# Fitting a two-helix minibinder to a baseplate protein

The starting design is a 63-residue minibinder whose two helices, joined by a loop, both lie against the target, a baseplate protein from Alphaproteobacteria.

Target sequence: MTGSRKFLGSGLAFPLRVTPRGGIETASEERLVQQSIWVILSTAKGEMQRNPRFGCGIHDLVFTNNIPANRAQIAHQVRAALLEWERRIDLVDVRVEQGEAPNQLLIGIDYRLRANHAYGNLVYPFHLFDQGGSSRAA

Starting design: NEDIDFLKKLIKILKRNIKNIKKSIKYLKKNGGSKKSIKILEESILIFESLVDLAESYLKEMQ

This is the structural model for those sequences.
């Protein structure tokens, strides 16, 4: 059994720091979940050779134009990746909005931790590739 | 070693995202972007930087 599975399955998902004298900082569970979400969304499928299904399909969409249908597909890919790879949450909502910078999308994610029912959110900035200007988009 | 290769790849991915976000922050500061938008991006950088630190720490333990 390899250390990369421990890192993905136990490292980022449950990177608990336990001192020699004592306890686990349970208040950090949301931070661990957010770290996992950030890694999942940042990773293109295929980038991790040992587990090529790991990651998120949004990176296959970086050449699409910035229209509502493509933003909906990005939201769909985010939902699919989190449902598959981050089991510690209930996903409440995923929104994809135009950011203020060119080719920038802001992916808003609302979730609820299953362990303690606490609500959380994060905003993931995602950038589309510009192939000669935004006029090709839309 | 496969674990080392995984961590190195993850660090590269995370650093790529930091660079892209920094470019967006520079753009917004030069072009009158809102403080809210800049704050969202700055908080994202802090998260990615903490992930780089964590991944580098695991890498050191394995080497």
């Amino acid at each position: 059994m390899t250390g990369s599975r421990k890192f993905l399955g136990s490292g980022l998902a449950f990177p608990l720091r336990v001192t020699p004298r004592g306890g686990i900082e349970t208040a950090s569970e949301e931070r661990l979940v957010q770290q996992s979400i950030w890694v999942i969304l940042s990773t293109a499928k295929g980038e991790m050779q040992r587990n090529p299904r790991f990651g998120c399909g949004i990176h296959d969409l970086v050449f699409t134009n910035n229209i509502p249908a493509n933003r909906a597909q990005i939201a769909h890919q985010v939902r699919a990746a989190l449902l598959e790879w981050e089991r510690r949450i209930d996903l409440v909502d995923v929104r994809v909005e135009q950011g203020e910078a060119p080719n920038q999308l802001l992916i808003g994610i609302d979730y609820r931790l299953r362990a303690n029912h606490a609500y959380g959110n994060l905003v993931y900035p995602f950038h589309l590739f510009d192939q000669g200007g935004s006029s090709r988009a839309a | 070693n496969e674990d080392i290769d995984f961590l190195k790849k993850l660090i590269k991915i995370l650093k790529r995202n930091i660079k892209n976000i920094k470019k967006s922050i520079k753009y917004l500061k030069k072009n009158g972007g809102s403080k809210k938008s800049i704050k969202i991006l700055e908080e994202s950088i802090l998260i990615f930087e903490s992930l780089v630190d964590l991944a580098e720490s695991y890498l050191k333990e394995m080497q």

The binder's first helix rests Phe6, Leu10 and Ile13 on a surface that includes target Phe7, Val39, Ser42 and Met48, while binder Glu2 and Arg16 form salt bridges with target Arg50 and Glu47, respectively. The loop meets target Glu100, and the second helix returns across target Pro125 and Trp38.

The structures and the effect of every mutation are computed predictions, not measurements. Each mutant is made from, and compared with, the incumbent, the best design so far. All mutations are in the binder.

## 1. Asp3→Thr + Leu10→Ala

This mutant is predicted to bind far more weakly. It cannot be placed reliably on the target, so its contacts are unknown. Leu10 lay against target Phe7, Val39 and Met48, and alanine may leave a hollow there, but Asp3, which hydrogen-bonded to the backbone of target Gly3, is also gone.

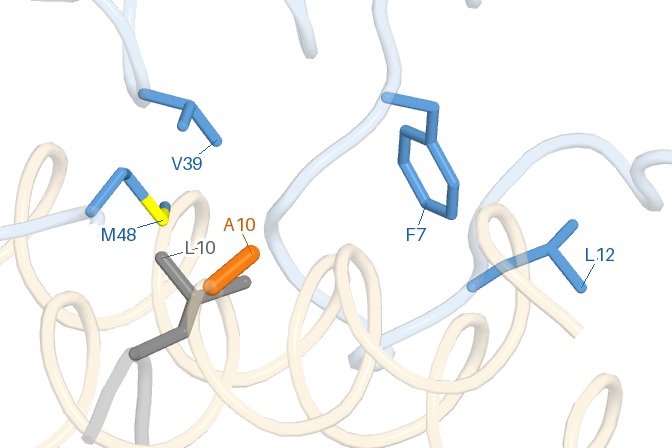
Leu10→Ala, with the old side chain gray, the new one orange, and target Phe7, Leu12, Val39 and Met48 blue. The close-ups each come from a single predicted structure, whose polar contacts are dashed; the text follows the consensus of the predictions, so the two can differ.

## 2. Asp3→Phe + Ser37→Phe

Much weaker binding is predicted. Both positions trade hydrogen bonds for nonpolar contact, Phe3 with target Phe7 and Phe37 with target Leu106 and Val123. Binder Ser34, Ser44 and Phe48 also lose contacts, suggesting that the added bulk disturbs the fit.

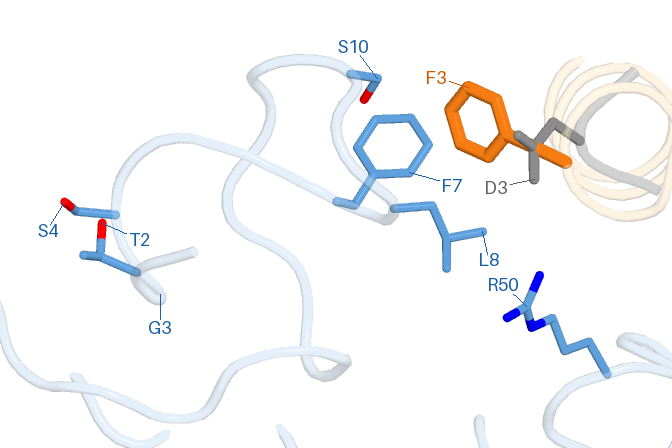
Asp3→Phe near target Gly3, Phe7 and Arg50.

## 3. Arg16→Tyr + Tyr58→Lys

The pair is predicted to bind far more weakly, and no dependable arrangement of the complex emerges. Tyrosine cannot keep Arg16's salt bridge to target Glu47, and lysine removes a ring that touched target Phe7. Either loss could matter.

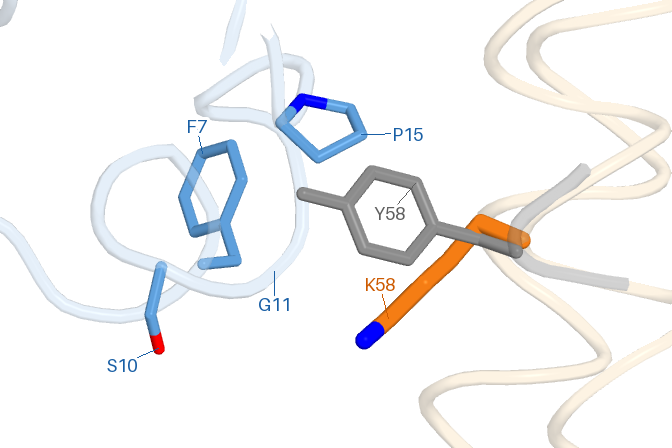
Tyr58→Lys near target Phe7 and Pro15.

## 4. Leu41→Asn + Ile47→Thr

This mutant is predicted to bind more tightly and becomes the incumbent. On the second helix, position 41 exchanges nonpolar contact with target Pro125 for a hydrogen bond to target Gln104, a natural pairing of amides. Thr47 touches target Trp38 as isoleucine did. The new bond is a plausible cause, though the paired mutations leave the credit open.

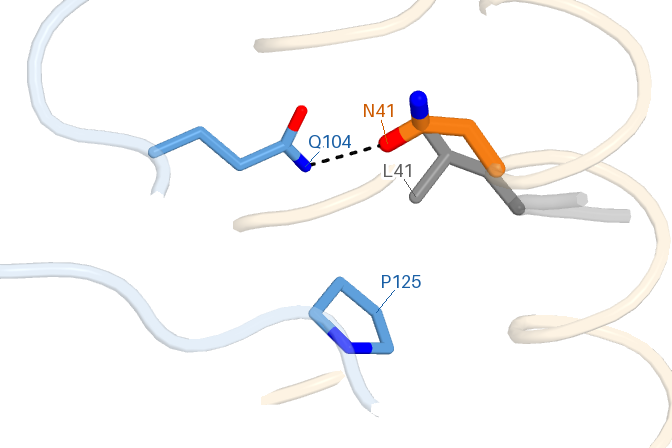
Leu41→Asn beside target Gln104 and Pro125.

## 5. Ser24→Asp + Thr47→Ser

Predicted binding is about the same, so the incumbent stays. Asp24 retains a hydrogen bond to target His127 and adds one to target Gln104, while Ser47 still meets target Trp38. The cost of stripping water from a carboxylate may offset the extra bond.

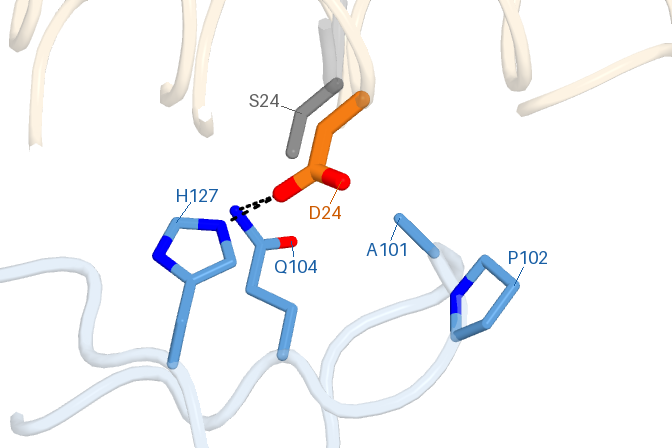
Ser24→Asp among target Ala101, Gln104 and His127.

## 6. Leu10→Met + Ile13→Leu

These conservative swaps are predicted to weaken binding. Met10 still reaches target Val39, but Leu13 only grazes target Ser42 and Glu47, where isoleucine sat closely. Side-chain shape may matter here as well as hydrophobicity.

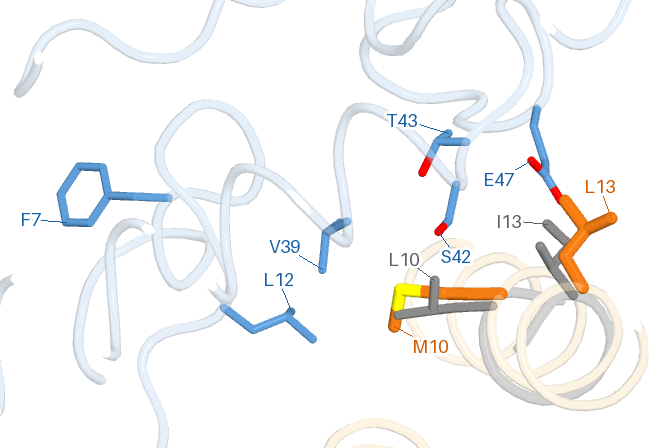
Leu10→Met + Ile13→Leu with target Val39, Ser42 and Glu47.

## 7. Ser44→Ala + Glu56→Lys

Tighter binding is predicted, and both mutations are carried forward. Ala44 keeps serine's contacts with target Trp38 and Pro125; a helix-favoring methyl group may suit those rings better than a hydroxyl. Position 56 has no lasting target contact before or after, although its charge reversal could contribute.

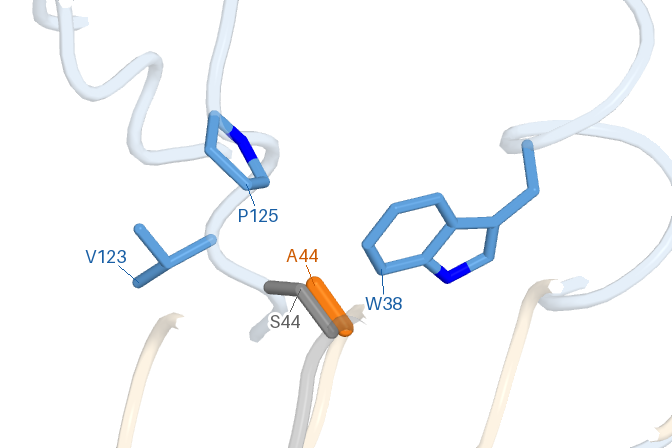
Ser44→Ala beside target Trp38, Val123 and Pro125.

## 8. Ile40→Leu + Leu51→Asp

This mutant is predicted to bind much more weakly. Leu40 largely loses isoleucine's contact with target Leu106 and Val123, Asp51 keeps target Gln35 but leaves target Trp38, and the binder shifts. A charge beside a nonpolar surface is probably costly, but the looser fit at position 40 may share the blame.

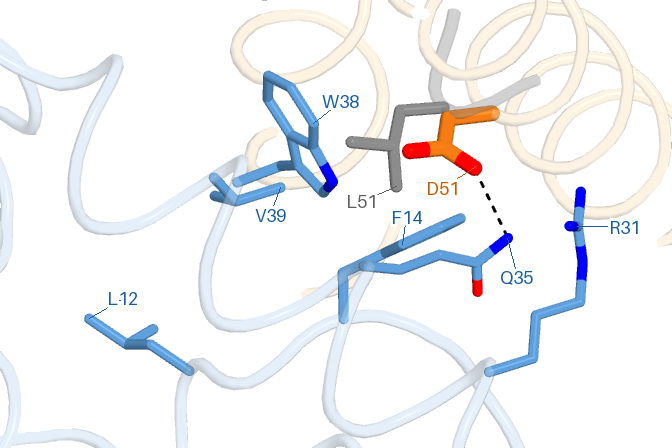
Leu51→Asp near target Phe14, Gln35 and Trp38.

## 9. Phe48→Val + Leu54→Met

Little changes in predicted binding, and neither mutation is kept. Val48 holds on to target Trp38 but loses target Tyr124, while Met54 makes fuller contact with target Gln35. Loss and gain may cancel, or both may be minor.

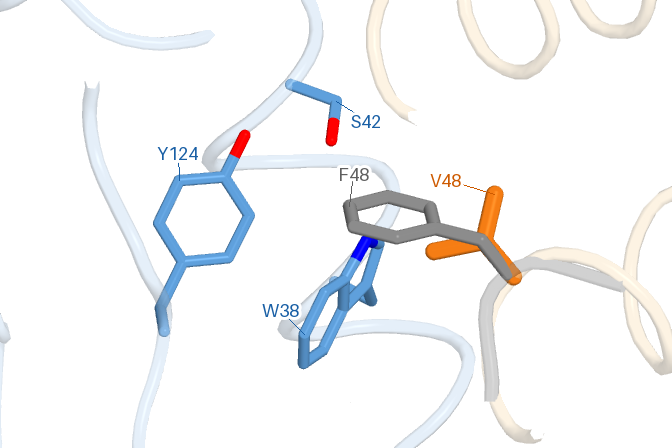
Phe48→Val with target Trp38, Ser42 and Tyr124.

## 10. Ser34→Thr

The mutant is predicted to bind about as tightly as the incumbent, which stands. In the loop, threonine preserves serine's backbone and side-chain hydrogen bonds to target Glu100, and its added packing brings no evident benefit.

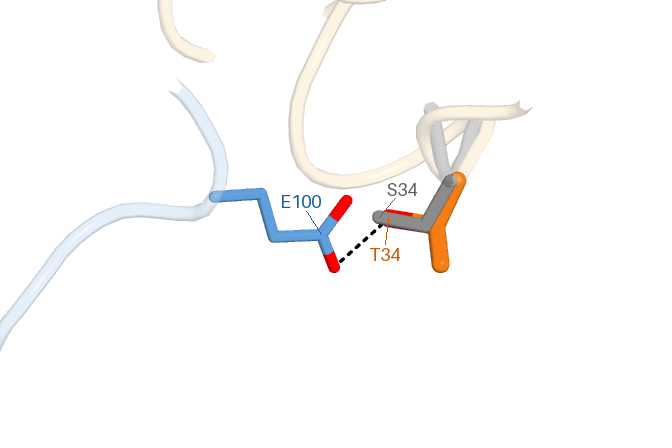
Ser34→Thr beside target Glu100.

## 11. Asn41→Leu

With leucine restored, the design is predicted to bind more weakly. Leu41 lies against target Gln104 and Pro125, but its side chain cannot hydrogen-bond. This reversal isolates position 41 and supports the idea that asparagine's bond to target Gln104 helped mutant 4.

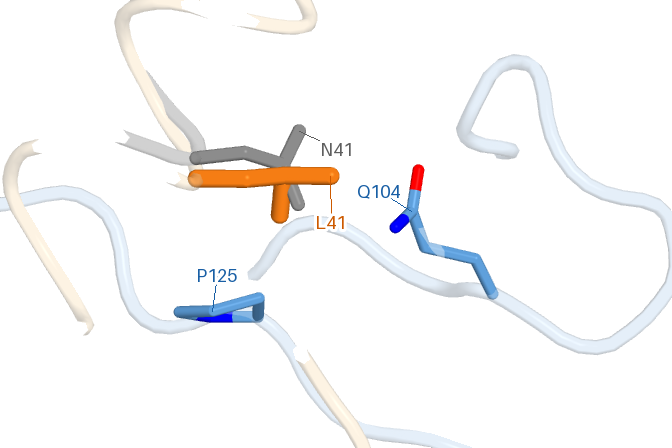
Asn41→Leu beside target Gln104 and Pro125.

## 12. Asn20→Pro

This mutant is predicted to bind more tightly and takes over as incumbent. Pro20 touches target His127, as asparagine did, and binder Ile13 gains contact with target Thr43. Proline usually strains a helix, so a subtle reshaping is conceivable, but the contacts do not clearly explain the gain.

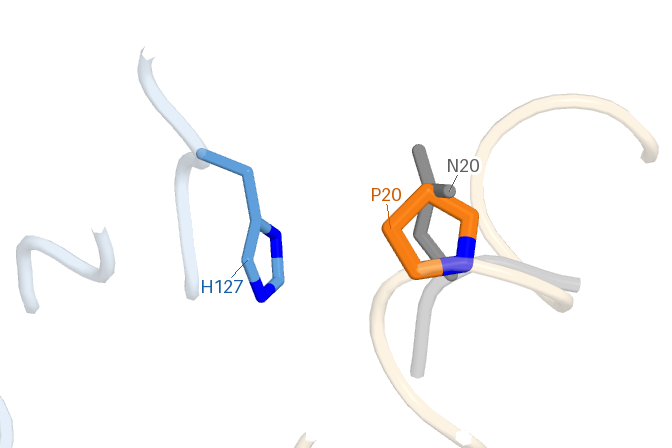
Asn20→Pro beside target His127.

## 13. Ile13→Glu + Ile21→Thr

Weaker binding is predicted. Glu13 brings a negative charge close to target Glu47, and binder Arg16 loses its salt bridge to that residue. Thr21 also gives up isoleucine's contact with target Pro125, so repulsion is only one possible cause.

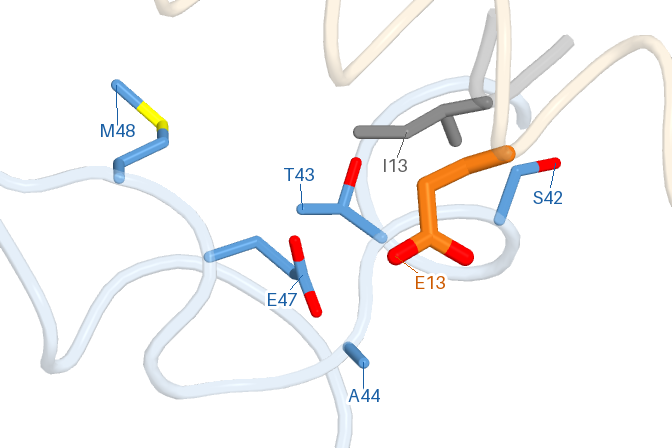
Ile13→Glu among target Ser42, Thr43 and Glu47.

## 14. Ser37→Asn

Predicted binding holds level, and the incumbent remains. Asn37 adds hydrogen bonds to the backbone and side chain of target Glu100, which the incumbent's serine merely touches. Water may satisfy these groups just as well.

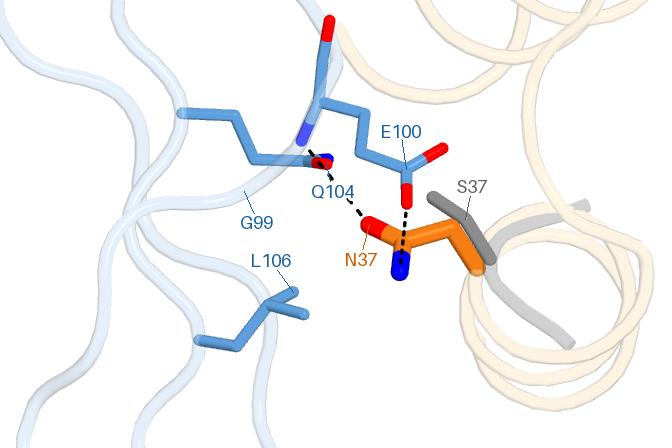
Ser37→Asn near target Glu100, Gln104 and Leu106.

## 15. Glu2→Asp + Phe6→Ile

The pair leaves predicted binding essentially unchanged and is not adopted. Asp2 maintains the salt bridge to target Arg50. Ile6 only brushes the target, whereas phenylalanine rested on target Leu8 and Met48, which suggests that the ring is dispensable.

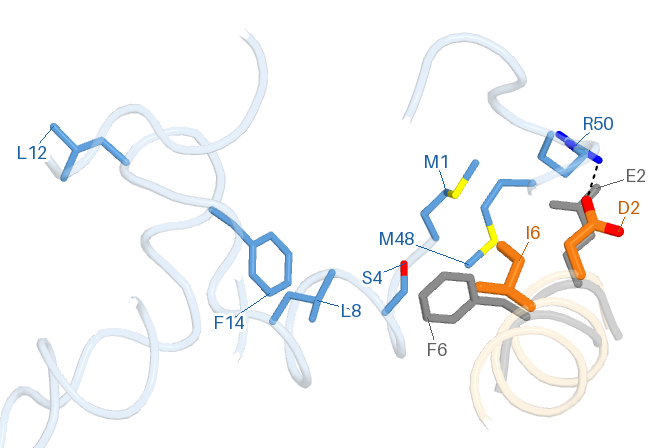
Glu2→Asp + Phe6→Ile with target Leu8, Met48 and Arg50.

## 16. Glu2→Asp + Tyr58→Glu

No clear difference in binding is predicted, so the incumbent stays. Asp2 again pairs with target Arg50. Glu58 loses tyrosine's contact with target Phe14, which apparently contributes little.

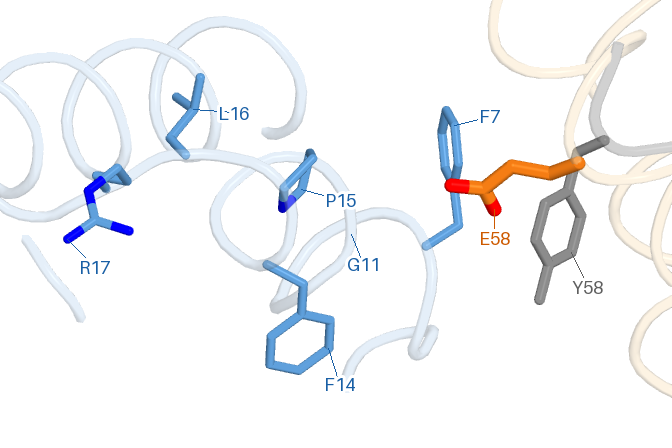
Tyr58→Glu near target Phe14, Pro15 and Arg17.

## 17. Ser34→His

This mutant is predicted to bind about equally well and is set aside. His34 lies against target Glu100 and hydrogen-bonds to it through its side chain, though the backbone bond is lost. This loop position seems to accept polar residues of varied size.

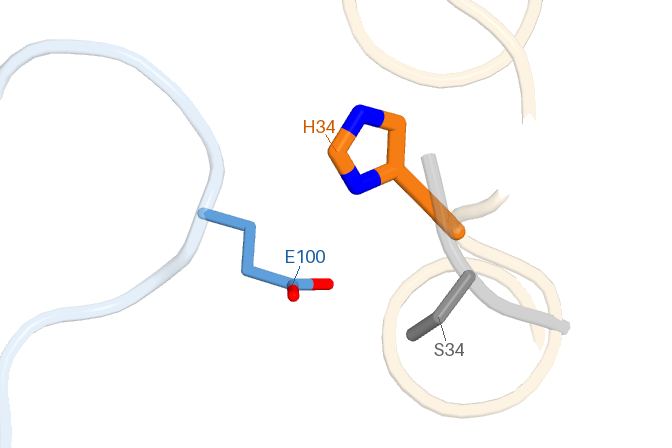
Ser34→His beside target Glu100.

## 18. Ile13→Glu

On its own, this mutation is predicted to weaken binding. Isoleucine's close fit against target Ser42, Thr43 and Glu47 gives way to like charges side by side, and binder Arg16 loses its hydrogen bond to the backbone of target Ser42. Repulsion and lost packing probably do the harm, with no change at position 21 required.

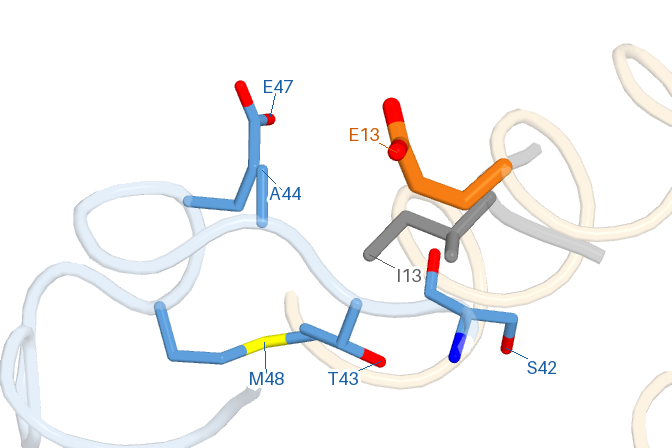
Ile13→Glu with target Ser42, Thr43, Glu47 and Met48.

## 19. Thr47→Ile + Tyr58→Ala

Predicted binding is much the same, and neither mutation is kept. Ile47 meets target Trp38 as threonine did, while Ala58 no longer reaches target Phe14. Tolerance of alanine and glutamate at position 58 points toward the loss of Arg16 in mutant 3, although Lys58 is never tested alone.

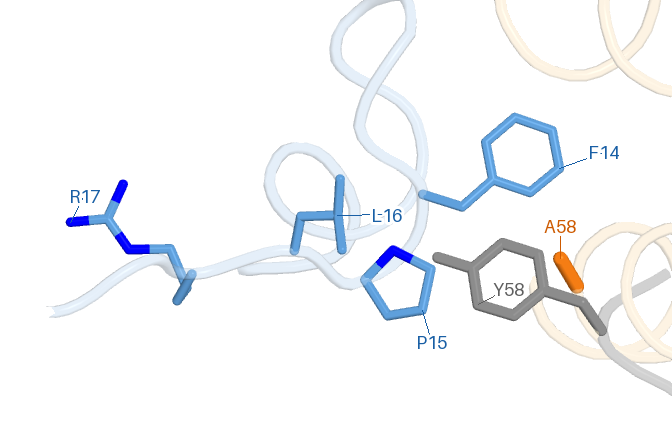
Tyr58→Ala near target Phe14, Pro15 and Arg17.

## The final design and what the target favors

The best design is mutant 12, which carries Asn20→Pro + Leu41→Asn + Ser44→Ala + Ile47→Thr + Glu56→Lys. It is predicted to bind far more tightly than the start, with a confidently modelled interface.

Final design: NEDIDFLKKLIKILKRNIKPIKKSIKYLKKNGGSKKSIKINEEAILTFESLVDLAKSYLKEMQ

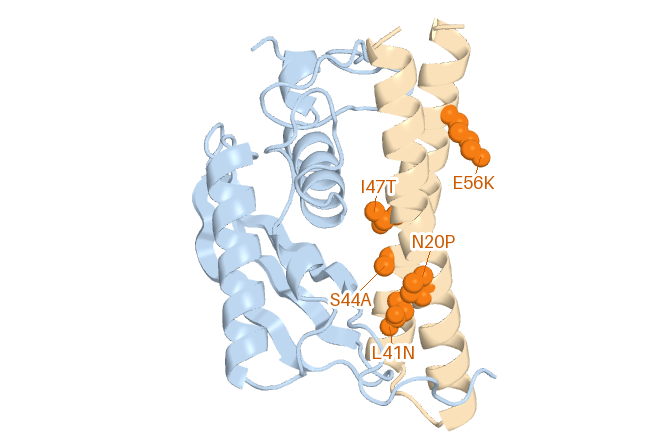
The final complex, with the target pale blue, the binder pale orange, and side chains that differ from the start as orange spheres.

Single mutations give the firmest lessons. The predictions favor a nonpolar isoleucine at binder position 13 against target Ser42, Thr43 and Glu47, a hydrogen-bonding asparagine at 41 facing target Gln104, and proline at 20 beside target His127, though that proline is no general rule for helices.

Paired mutations suggest, less certainly, keeping hydrophobic Leu10, Ile40 and Leu51 in the binder, a positive Arg16 opposite target Glu47, and a small Ala44 against target Trp38 and Pro125. Binder positions 34 and 47 are permissive, and extra hydrogen bonds from 24 or 37 bring no evident gain.

The predictions disfavor a negative charge at binder position 13 and leucine at 41, and possibly aspartate at 51 or bulky rings at 3 and 37. Overall, they favor snug nonpolar packing along both helices, with polar groups placed where the target offers a complementary partner.